Student: The target is a bacterial response regulatory domain-containing protein: MASTNSPYLLVVEDSDEDFEALNRVLGRHCEIEVPLRRCYDGDEALDFLYHKGDYAETETIGPPSLILLDLNMPGSNGREVLQQLKQDEQLRVIPVVVFTTSSNPKDIETCYRHGANSYLIKPMKVQQLKSSVCQLLNYWFGVTTLPETALSATALKRSA

The starting minibinder is: MRRRRRRRRWSPLFQSFLRQLENSPYADEIYELFDELAYYGADGSEAFALLFALIENDDDDEAMREILDELRDLLEEAKRRRRRRRRRNR

Modelled complex:
Amino acid sequence: MASTNSPYLLVVEDSDEDFEALNRVLGRHCEIEVPLRRCYDGDEALDFLYHKGDYAETETIGPPSLILLDLNMPGSNGREVLQQLKQDEQLRVIPVVVFTTSSNPKDIETCYRHGANSYLIKPMKVQQLKSSVCQLLNYWFGVTTLPETALSATALKRSA
Amino acid sequence: MRRRRRRRRWSPLFQSFLRQLENSPYADEIYELFDELAYYGADGSEAFALLFALIENDDDDEAMREILDELRDLLEEAKRRRRRRRRRNR
């Protein structure tokens, strides 16, 4: 029973339209394809990562290779989710990229202080979204080496 | 009841993408359709798919008209769903 060797991107995003924007770009425009899983807010993301609540029976699903986290979600504070993940000895190794509309310098500084691996402001135009998302995938899945627990020995690559 | 009068607004990202169509010959209708879709609570994923298609096809008048027809269909579906919800809440 494999629990950690299927790479995927966890997207924490409450907006259906923003998630669809990501989903279409990832599926149609990037050289690297990565499976997506979505959580609608921080509480769901924590339940998923800790296998609690509705996710109690998901212990065979390994951790994500990367978390894409929006700060602006109803009912939960993305900053608190980030802080909690990075304080956890087992979860802190998972890279977290903040992907949000906030350009507030205080948000940017706070997220880096809490351990965010990068901070991306959601672009205002479709072509910029395509470029940013595909560069993000290429960097994290095509260029960097991730912990062995989060990725198989073979890097993901879109077939040509 | 206040929850049935709640206005939905598209995300800031969606609104930014919508502005890419401001110079379209169909801009006024596009803006009105998306405003109505938000008011009637249309599905955000379906709405974005059609917005994305408009942006990709803004130089093809026939494609634009076909996508606008799909938007009108989505709006009618959203209106029908809202009418069913109001009858259940009565």
């Amino acid at each position: 029973m494999a629990s950690t060797n299927s790479p995927y991107l966890l997207v924490v995003e409450d907006s259906d339209e923003d998630f669809e924007a990501l989903n279409r770009v990832l599926g149609r425009h990037c050289e690297i394809e990565v499976p997506l899983r979505r959580c609608y807010d921080g509480d769901e993301a924590l339940d998923f990562l800790y296998h609690k609540g509705d996710y109690a029976e998901t212990e065979t699903i390994g951790p994500p290779s990367l978390i894409l986290l929006d700060l602006n979600m109803p009912g939960s504070n993305g900053r608190e989710v980030l802080q909690q993940l990075k304080q956890d000895e087992q979860l802190r190794v998972i890279p977290v990229v903040v992907f949000t509309t906030s350009s507030n310098p205080k948000d940017i500084e706070t997220c880096y202080r809490h351990g965010a691996n990068s901070y991306l402001i959601k672009p205002m135009k479709v072509q910029q979204l395509k470029s940013s998302v595909c560069q993000l995938l290429n960097y994290w899945f095509g260029v960097t080496t991730l912990p062995e627990t989060a990725l198989s020995a073979t890097a993901l690559k879109r077939s040509a | 009841m206040r929850r049935r009068r709640r206005r939905r607004r598209w995300s800031p990202l969606f609104q930014s993408f919508l502005r890419q169509l401001e110079n379209s010959p169909y801009a006024d209708e596009i803006y009105e359709l998306f405003d109505e879709l938000a008011y009637y609570g249309a599905d955000g994923s379906e709405a974005f798919a059609l917005l994305f298609a408009l942006i990709e096809n803004d130089d093809d008048d026939e494609a634009m008209r076909e996508i606008l027809d799909e938007l009108r269909d989505l709006l009618e579906e959203a209106k029908r769903r809202r009418r069913r919800r109001r009858r259940r809440n009565r």

Tutor: All structures and changes in binding here are computed, and none is confirmed by measurement.

Student: The first candidate carries L13M, D43N and A49L. Binder Leu13 rests on target Asp18 and Lys122, Asp43 lies near target Asp16, and Ala49 grazes target Arg24. Is this candidate predicted to bind less well than the start?

Tutor: No, it is predicted to bind far better, and becomes the parent sequence. Met13 additionally reaches target Pro123 and Leu129, while Leu49 packs against Glu20 and Arg24. Asn43 removes a negative charge beside Asp16. Fuller packing and less repulsion probably contribute, though their shares are unknown.

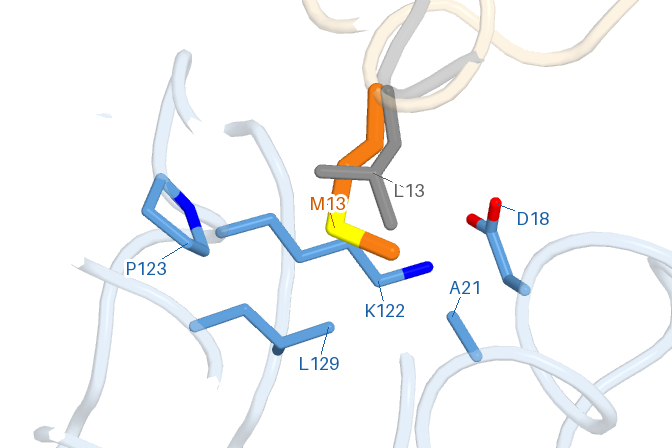
L13M is shown near target Asp18, Lys122, Pro123 and Leu129, with the old side chain gray, the new one orange and target residues blue. Here and below, any dashes link polar atoms that lie close in one sampled model; the text counts only contacts that most of the models share.

Student: How do R8M, Q20L and F48H alter recognition? Arg8 pairs with target Glu17, Gln20 touches target Lys125 and hydrogen-bonds to Val126's backbone, and Phe48 covers target Glu17, Glu20, Ala21 and Arg24.

Tutor: Predicted recognition worsens sharply, with no reliable pose to inspect. Methionine cannot form the salt bridge, nor leucine the side-chain hydrogen bond, and histidine is more polar than phenylalanine. Any of these could matter.

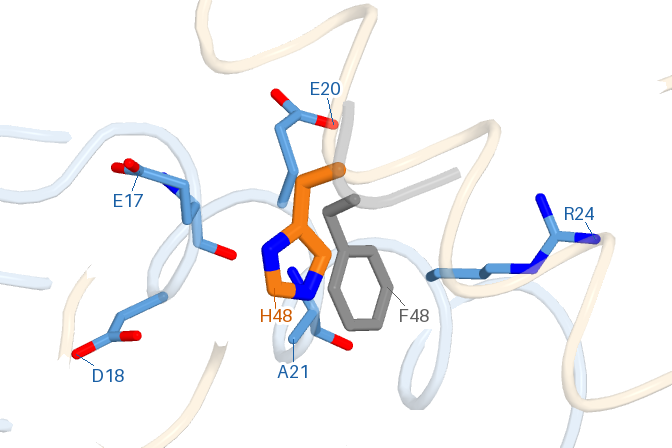
F48H is shown near target Glu17, Glu20, Ala21 and Arg24.

Student: Do F17Y, R19V and F52W hurt predicted binding? Phe17 sits on target Met124, Lys125, Val126 and Leu129, Phe52 on target Arg24, His29, Val126 and Lys130, and Arg19 has no steady partner.

Tutor: Yes, they hurt predicted binding. Tyr17 adds a hydrogen bond to target Pro123's backbone and Trp52 reaches Val25, but binder Met13 loses Pro123 and Leu129, and Phe48 loses Arg24. The larger rings may displace their neighbors.

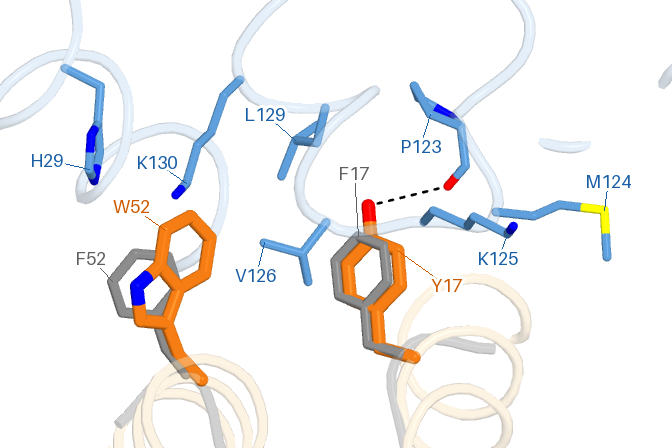
F17Y and F52W are shown near target His29, Pro123, Val126 and Lys130.

Student: Do F14Y and L49G improve computed binding, or are they a liability? Phe14 touches target Glu17, and Leu49 target Glu20 and Arg24.

Tutor: They are a predicted liability. Tyr14 keeps its contact, but Gly49 only brushes Arg24, and binder Ser45 and Phe48 lose their packing on Glu20. Glycine may both remove packing and destabilize the helix.

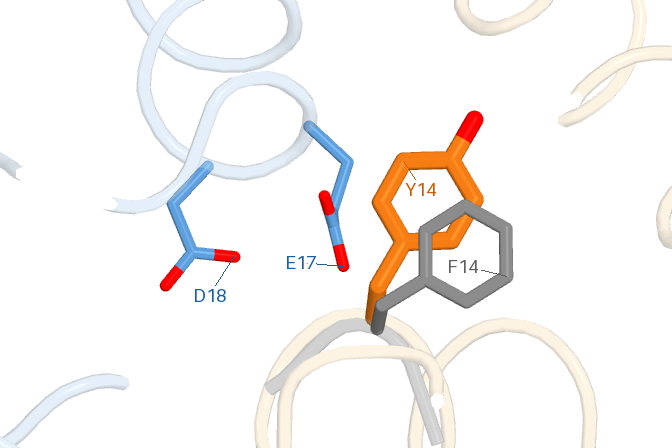
F14Y is shown near target Glu17 and Asp18.

Student: Do R8H, P12H and M13G do anything to modelled binding? Arg8 pairs with target Glu17, Pro12 touches target Thr101, and Met13 spans target Asp18, Lys122, Pro123 and Leu129.

Tutor: Yes, they weaken it greatly in the prediction, and the pose is uncertain. Glycine plausibly leaves Met13's space empty, while mostly neutral histidine replaces arginine's charge poorly.

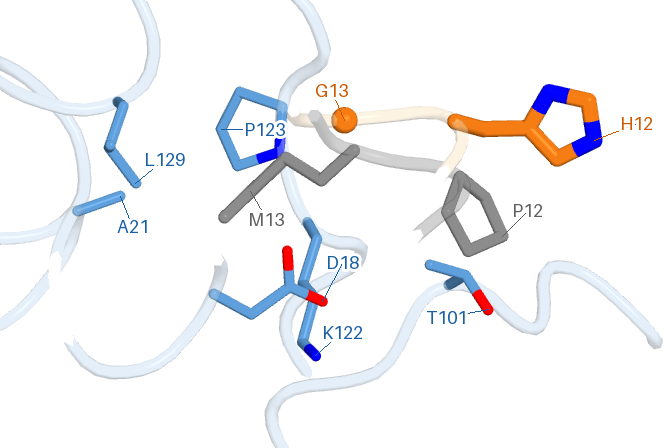
M13G and P12H are shown near target Asp18, Thr101, Lys122 and Leu129.

Student: Would you expect Q20F, S45K and L49Y to loosen the hold? Gln20 and Ser45 hydrogen-bond to the backbones of target Val126 and Asp16, respectively, and Leu49 touches target Glu20 and Arg24.

Tutor: Yes, the modelled hold loosens considerably. Both hydrogen bonds disappear, Phe20 finds no stable partner, and Tyr49 retains only Arg24. Lys45 touches target Glu20 without a salt bridge. These bulkier residues may simply fit poorly.

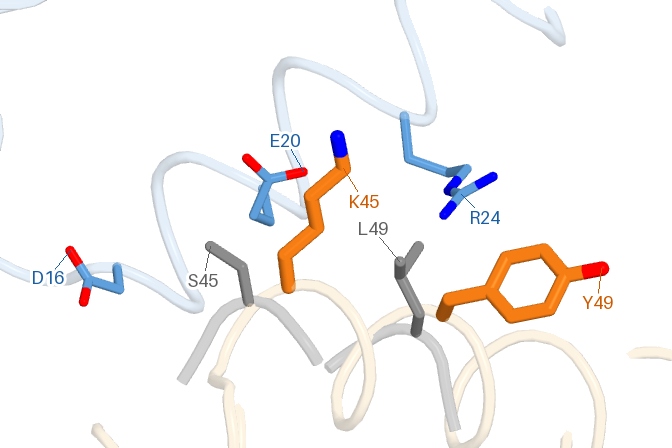
S45K and L49Y are shown near target Asp16, Glu20 and Arg24.

Student: Is a candidate with R19G, F52Y and E56L predicted to bind less well than the parent sequence? Arg19 lacks a steady contact, Phe52 lies against target Arg24, His29, Val126 and Lys130, and Glu56 pairs with that lysine.

Tutor: No, about as well by prediction, so the parent sequence stays. Tyr52 hydrogen-bonds to His29, while Leu56 hardly meets Lys130. Either the lost salt bridge matters little or the new bond offsets it.

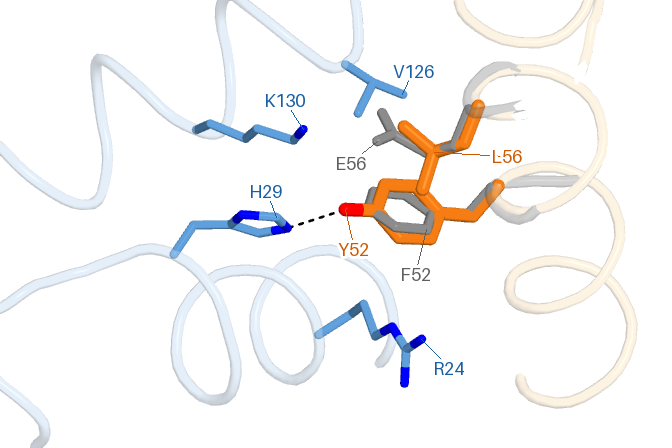
F52Y and E56L are shown near target Arg24, His29, Val126 and Lys130.

Student: How do R8N, M13D and F48V change recognition? Arg8 pairs with target Glu17, Met13 packs from target Asp18 across to Leu129, and Phe48 covers target Ala21 and its neighbors.

Tutor: Computed recognition is much worse, without a trustworthy pose. Aspartate would bring negative charge near Asp18 and into a partly hydrophobic site. The lost arginine and shorter valine are suspects too.

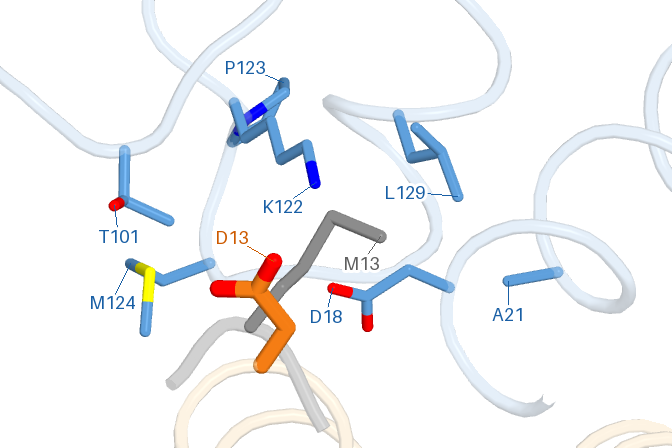
M13D is shown near target Asp18, Lys122, Pro123 and Leu129.

Student: Do R6G, Q20E and S45G hurt? Arg6 has no lasting contact, Gln20 meets target Lys125 and Val126's backbone, and Ser45 meets target Glu20 and Asp16's backbone.

Tutor: No, predicted binding is essentially unchanged, and they are not kept. Binder Glu20 preserves glutamine's contacts, probably through its similar shape and hydrogen-bond acceptor. Gly45 gives up serine's hydrogen bond, which therefore looks dispensable.

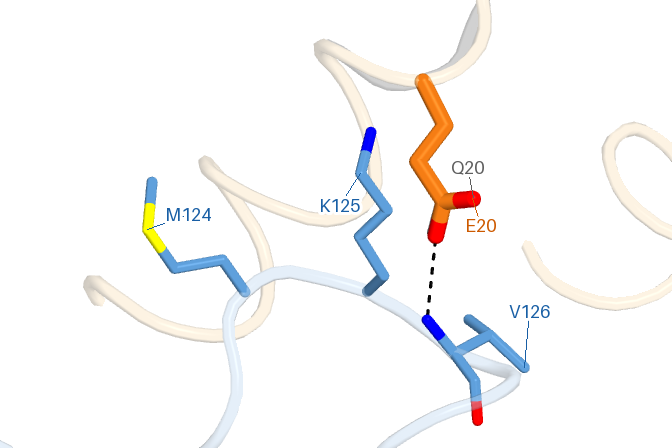
Q20E is shown near target Met124, Lys125 and Val126.

Student: Are F17H, S45G and F48M an improvement or a liability? Phe17 covers target Met124 to Val126 and Leu129, Ser45 bonds to target Asp16, and Phe48 touches target Glu17, Glu20, Ala21 and Arg24.

Tutor: A liability, the prediction says. Met48 retains only Glu17 and Ala21. His17 keeps the ring's contacts and bonds to target Pro123's backbone, but binder Met13 loses Pro123, as it does with Tyr17. A polar ring may suit this hydrophobic patch poorly, though it is not tested alone.

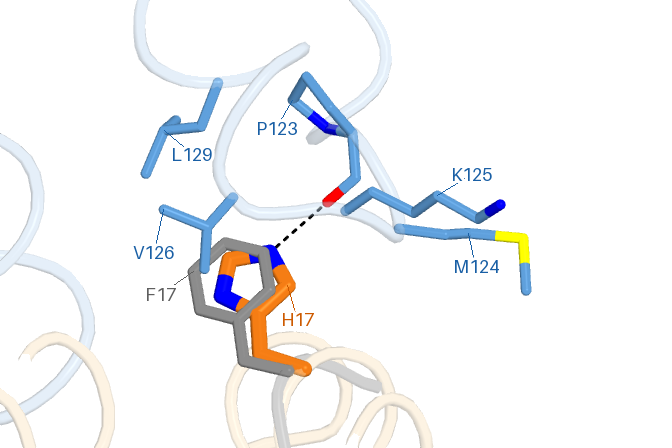
F17H is shown near target Pro123, Met124, Val126 and Leu129.

Student: Does F48M with A53D do anything to computed binding? Phe48 has the contacts just described, and Ala53 has no steady ones.

Tutor: Yes, it strengthens predicted binding, giving a new parent sequence. Asp53 and binder Glu56 both form salt bridges with target Arg24. Met48 again holds only Glu17 and Ala21, while binder Phe52 trades His29 and Lys130 for Ala21 and Val25. Charge pairing around Arg24 is a likely reason, although repacking may contribute.

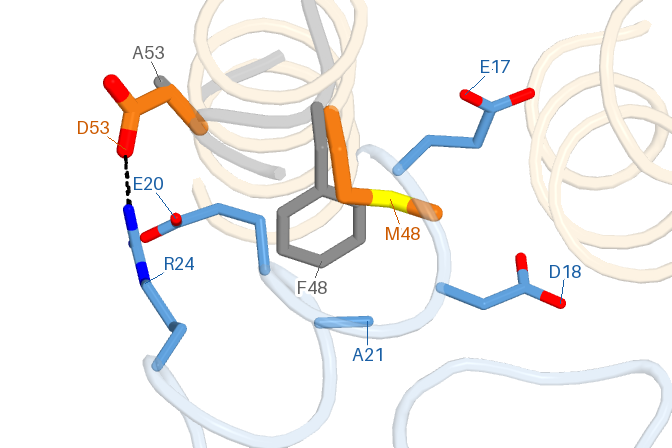
F48M and A53D are shown near target Glu17, Ala21 and Arg24.

Student: Would you expect R8Y, G44Y and F52Q to loosen the hold? Arg8 pairs with target Glu17, Gly44 skims it, and Phe52 now covers target Ala21, Arg24, Val25 and Val126.

Tutor: Yes, it is expected to loosen. Tyr8 loses the salt bridge, Tyr44 makes only glancing contact, and Gln52 leaves both valines. Losing charge pairing and hydrophobic cover could each explain it.

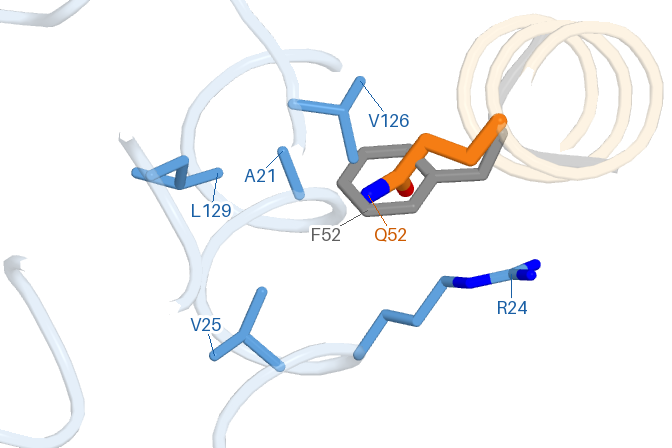
F52Q is shown near target Ala21, Arg24, Val25 and Val126.

Student: Is the F14I and F17D candidate predicted to bind less well? Phe14 rests on target Glu17, and Phe17 on the target's patch around Val126 and Leu129.

Tutor: Yes, far less well by prediction, and no dependable pose emerges. Burying aspartate against hydrophobic residues is probably costly, though Ile14 may share the blame.

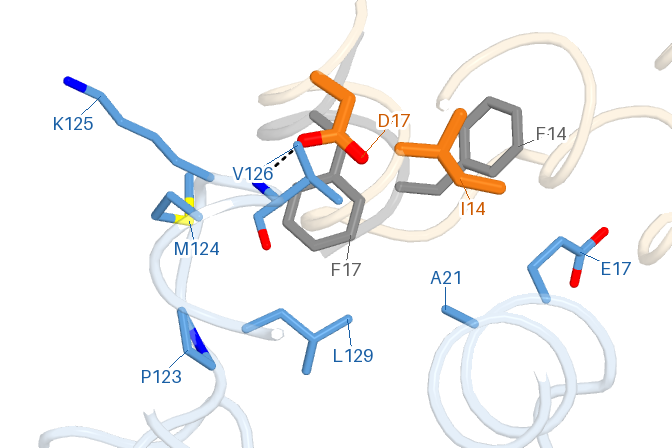
F17D and F14I are shown near target Glu17, Met124, Val126 and Leu129.

Student: How do S16V and M48H affect recognition? Ser16 touches target Met124, and Met48 target Glu17 and Ala21.

Tutor: Modelled recognition falls steeply, leaving the pose in doubt. Both His48 candidates fare this way, suggesting that a polar ring fits badly over Ala21. But branched valine also suits helices poorly.

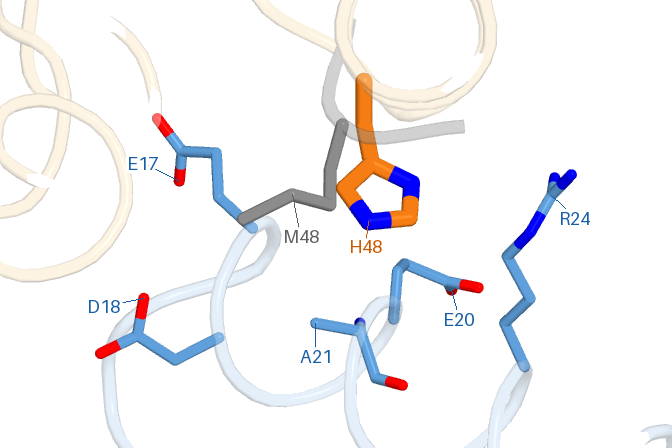
M48H is shown near target Glu17, Glu20 and Ala21.

Student: Do M1R, S45G and F52M hurt predicted binding? Met1 has no steady partner, Ser45 meets target Asp16 and Glu20, and Phe52 covers target Ala21, Arg24, Val25 and Val126.

Tutor: No, computed binding is about the same, so the parent sequence stands. Arg1 and Gly45 make little contact. Met52 loses Val25 but, unlike glutamine, keeps Val126, so a flexible hydrophobic chain seems sufficient.

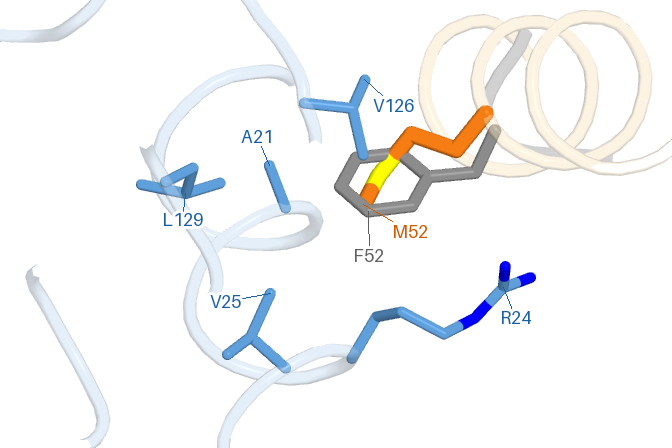
F52M is shown near target Ala21, Arg24, Val25 and Val126.

Student: Do M1R and F52M, from those same starting contacts, improve modelled binding or impair it when joined by L49S? Leu49 packs on target Glu20 and Arg24.

Tutor: Neither; they are predicted to be neutral and are not kept. Ser49 hydrogen-bonds to Arg24, and binder Met48 picks up target Glu20, perhaps compensating for the missing leucine.

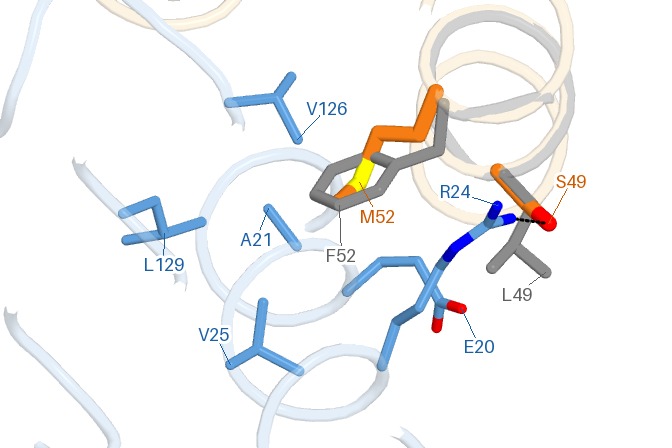
F52M and L49S are shown near target Glu20, Arg24 and Val126.

Student: Which design is best overall?

Tutor: The one carrying L13M, D43N, F48M, A49L and A53D, with a confidently modelled interface and far better predicted binding than the start: MRRRRRRRRWSPMFQSFLRQLENSPYADEIYELFDELAYYGANGSEAMLLLFDLIENDDDDEAMREILDELRDLLEEAKRRRRRRRRRNR

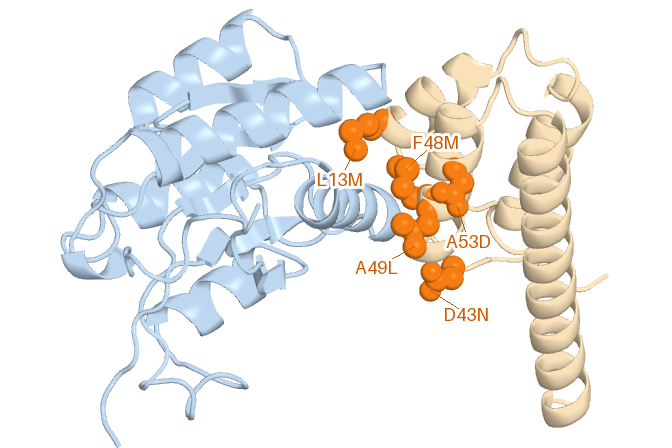
The final complex shows the target in pale blue, the binder in pale orange and side chains differing from the start as orange spheres.

Student: What does this target want from a binder?

Tutor: The predictions favor hydrophobic Met13 and Phe17 against the target's Lys122 to Leu129 stretch, with glutamine or glutamate at binder position 20 bonding to Val126's backbone. Over target Ala21, they favor methionine or phenylalanine at 48. Position 52 accepts phenylalanine, tyrosine or methionine reaching target Val126, and 49 accepts leucine or a hydrogen-bonding serine.

They also favor complementary charges: Arg8 for target Glu17, Asp53 and Glu56 for target Arg24, and neutral Asn43 near target Asp16. They disfavor glycine or aspartate at 13, polar residues at 17, hydrophobic ones at 20, histidine or valine at 48, glycine or tyrosine at 49, and glutamine or tryptophan at 52. Because every candidate combines substitutions, each preference remains an inference.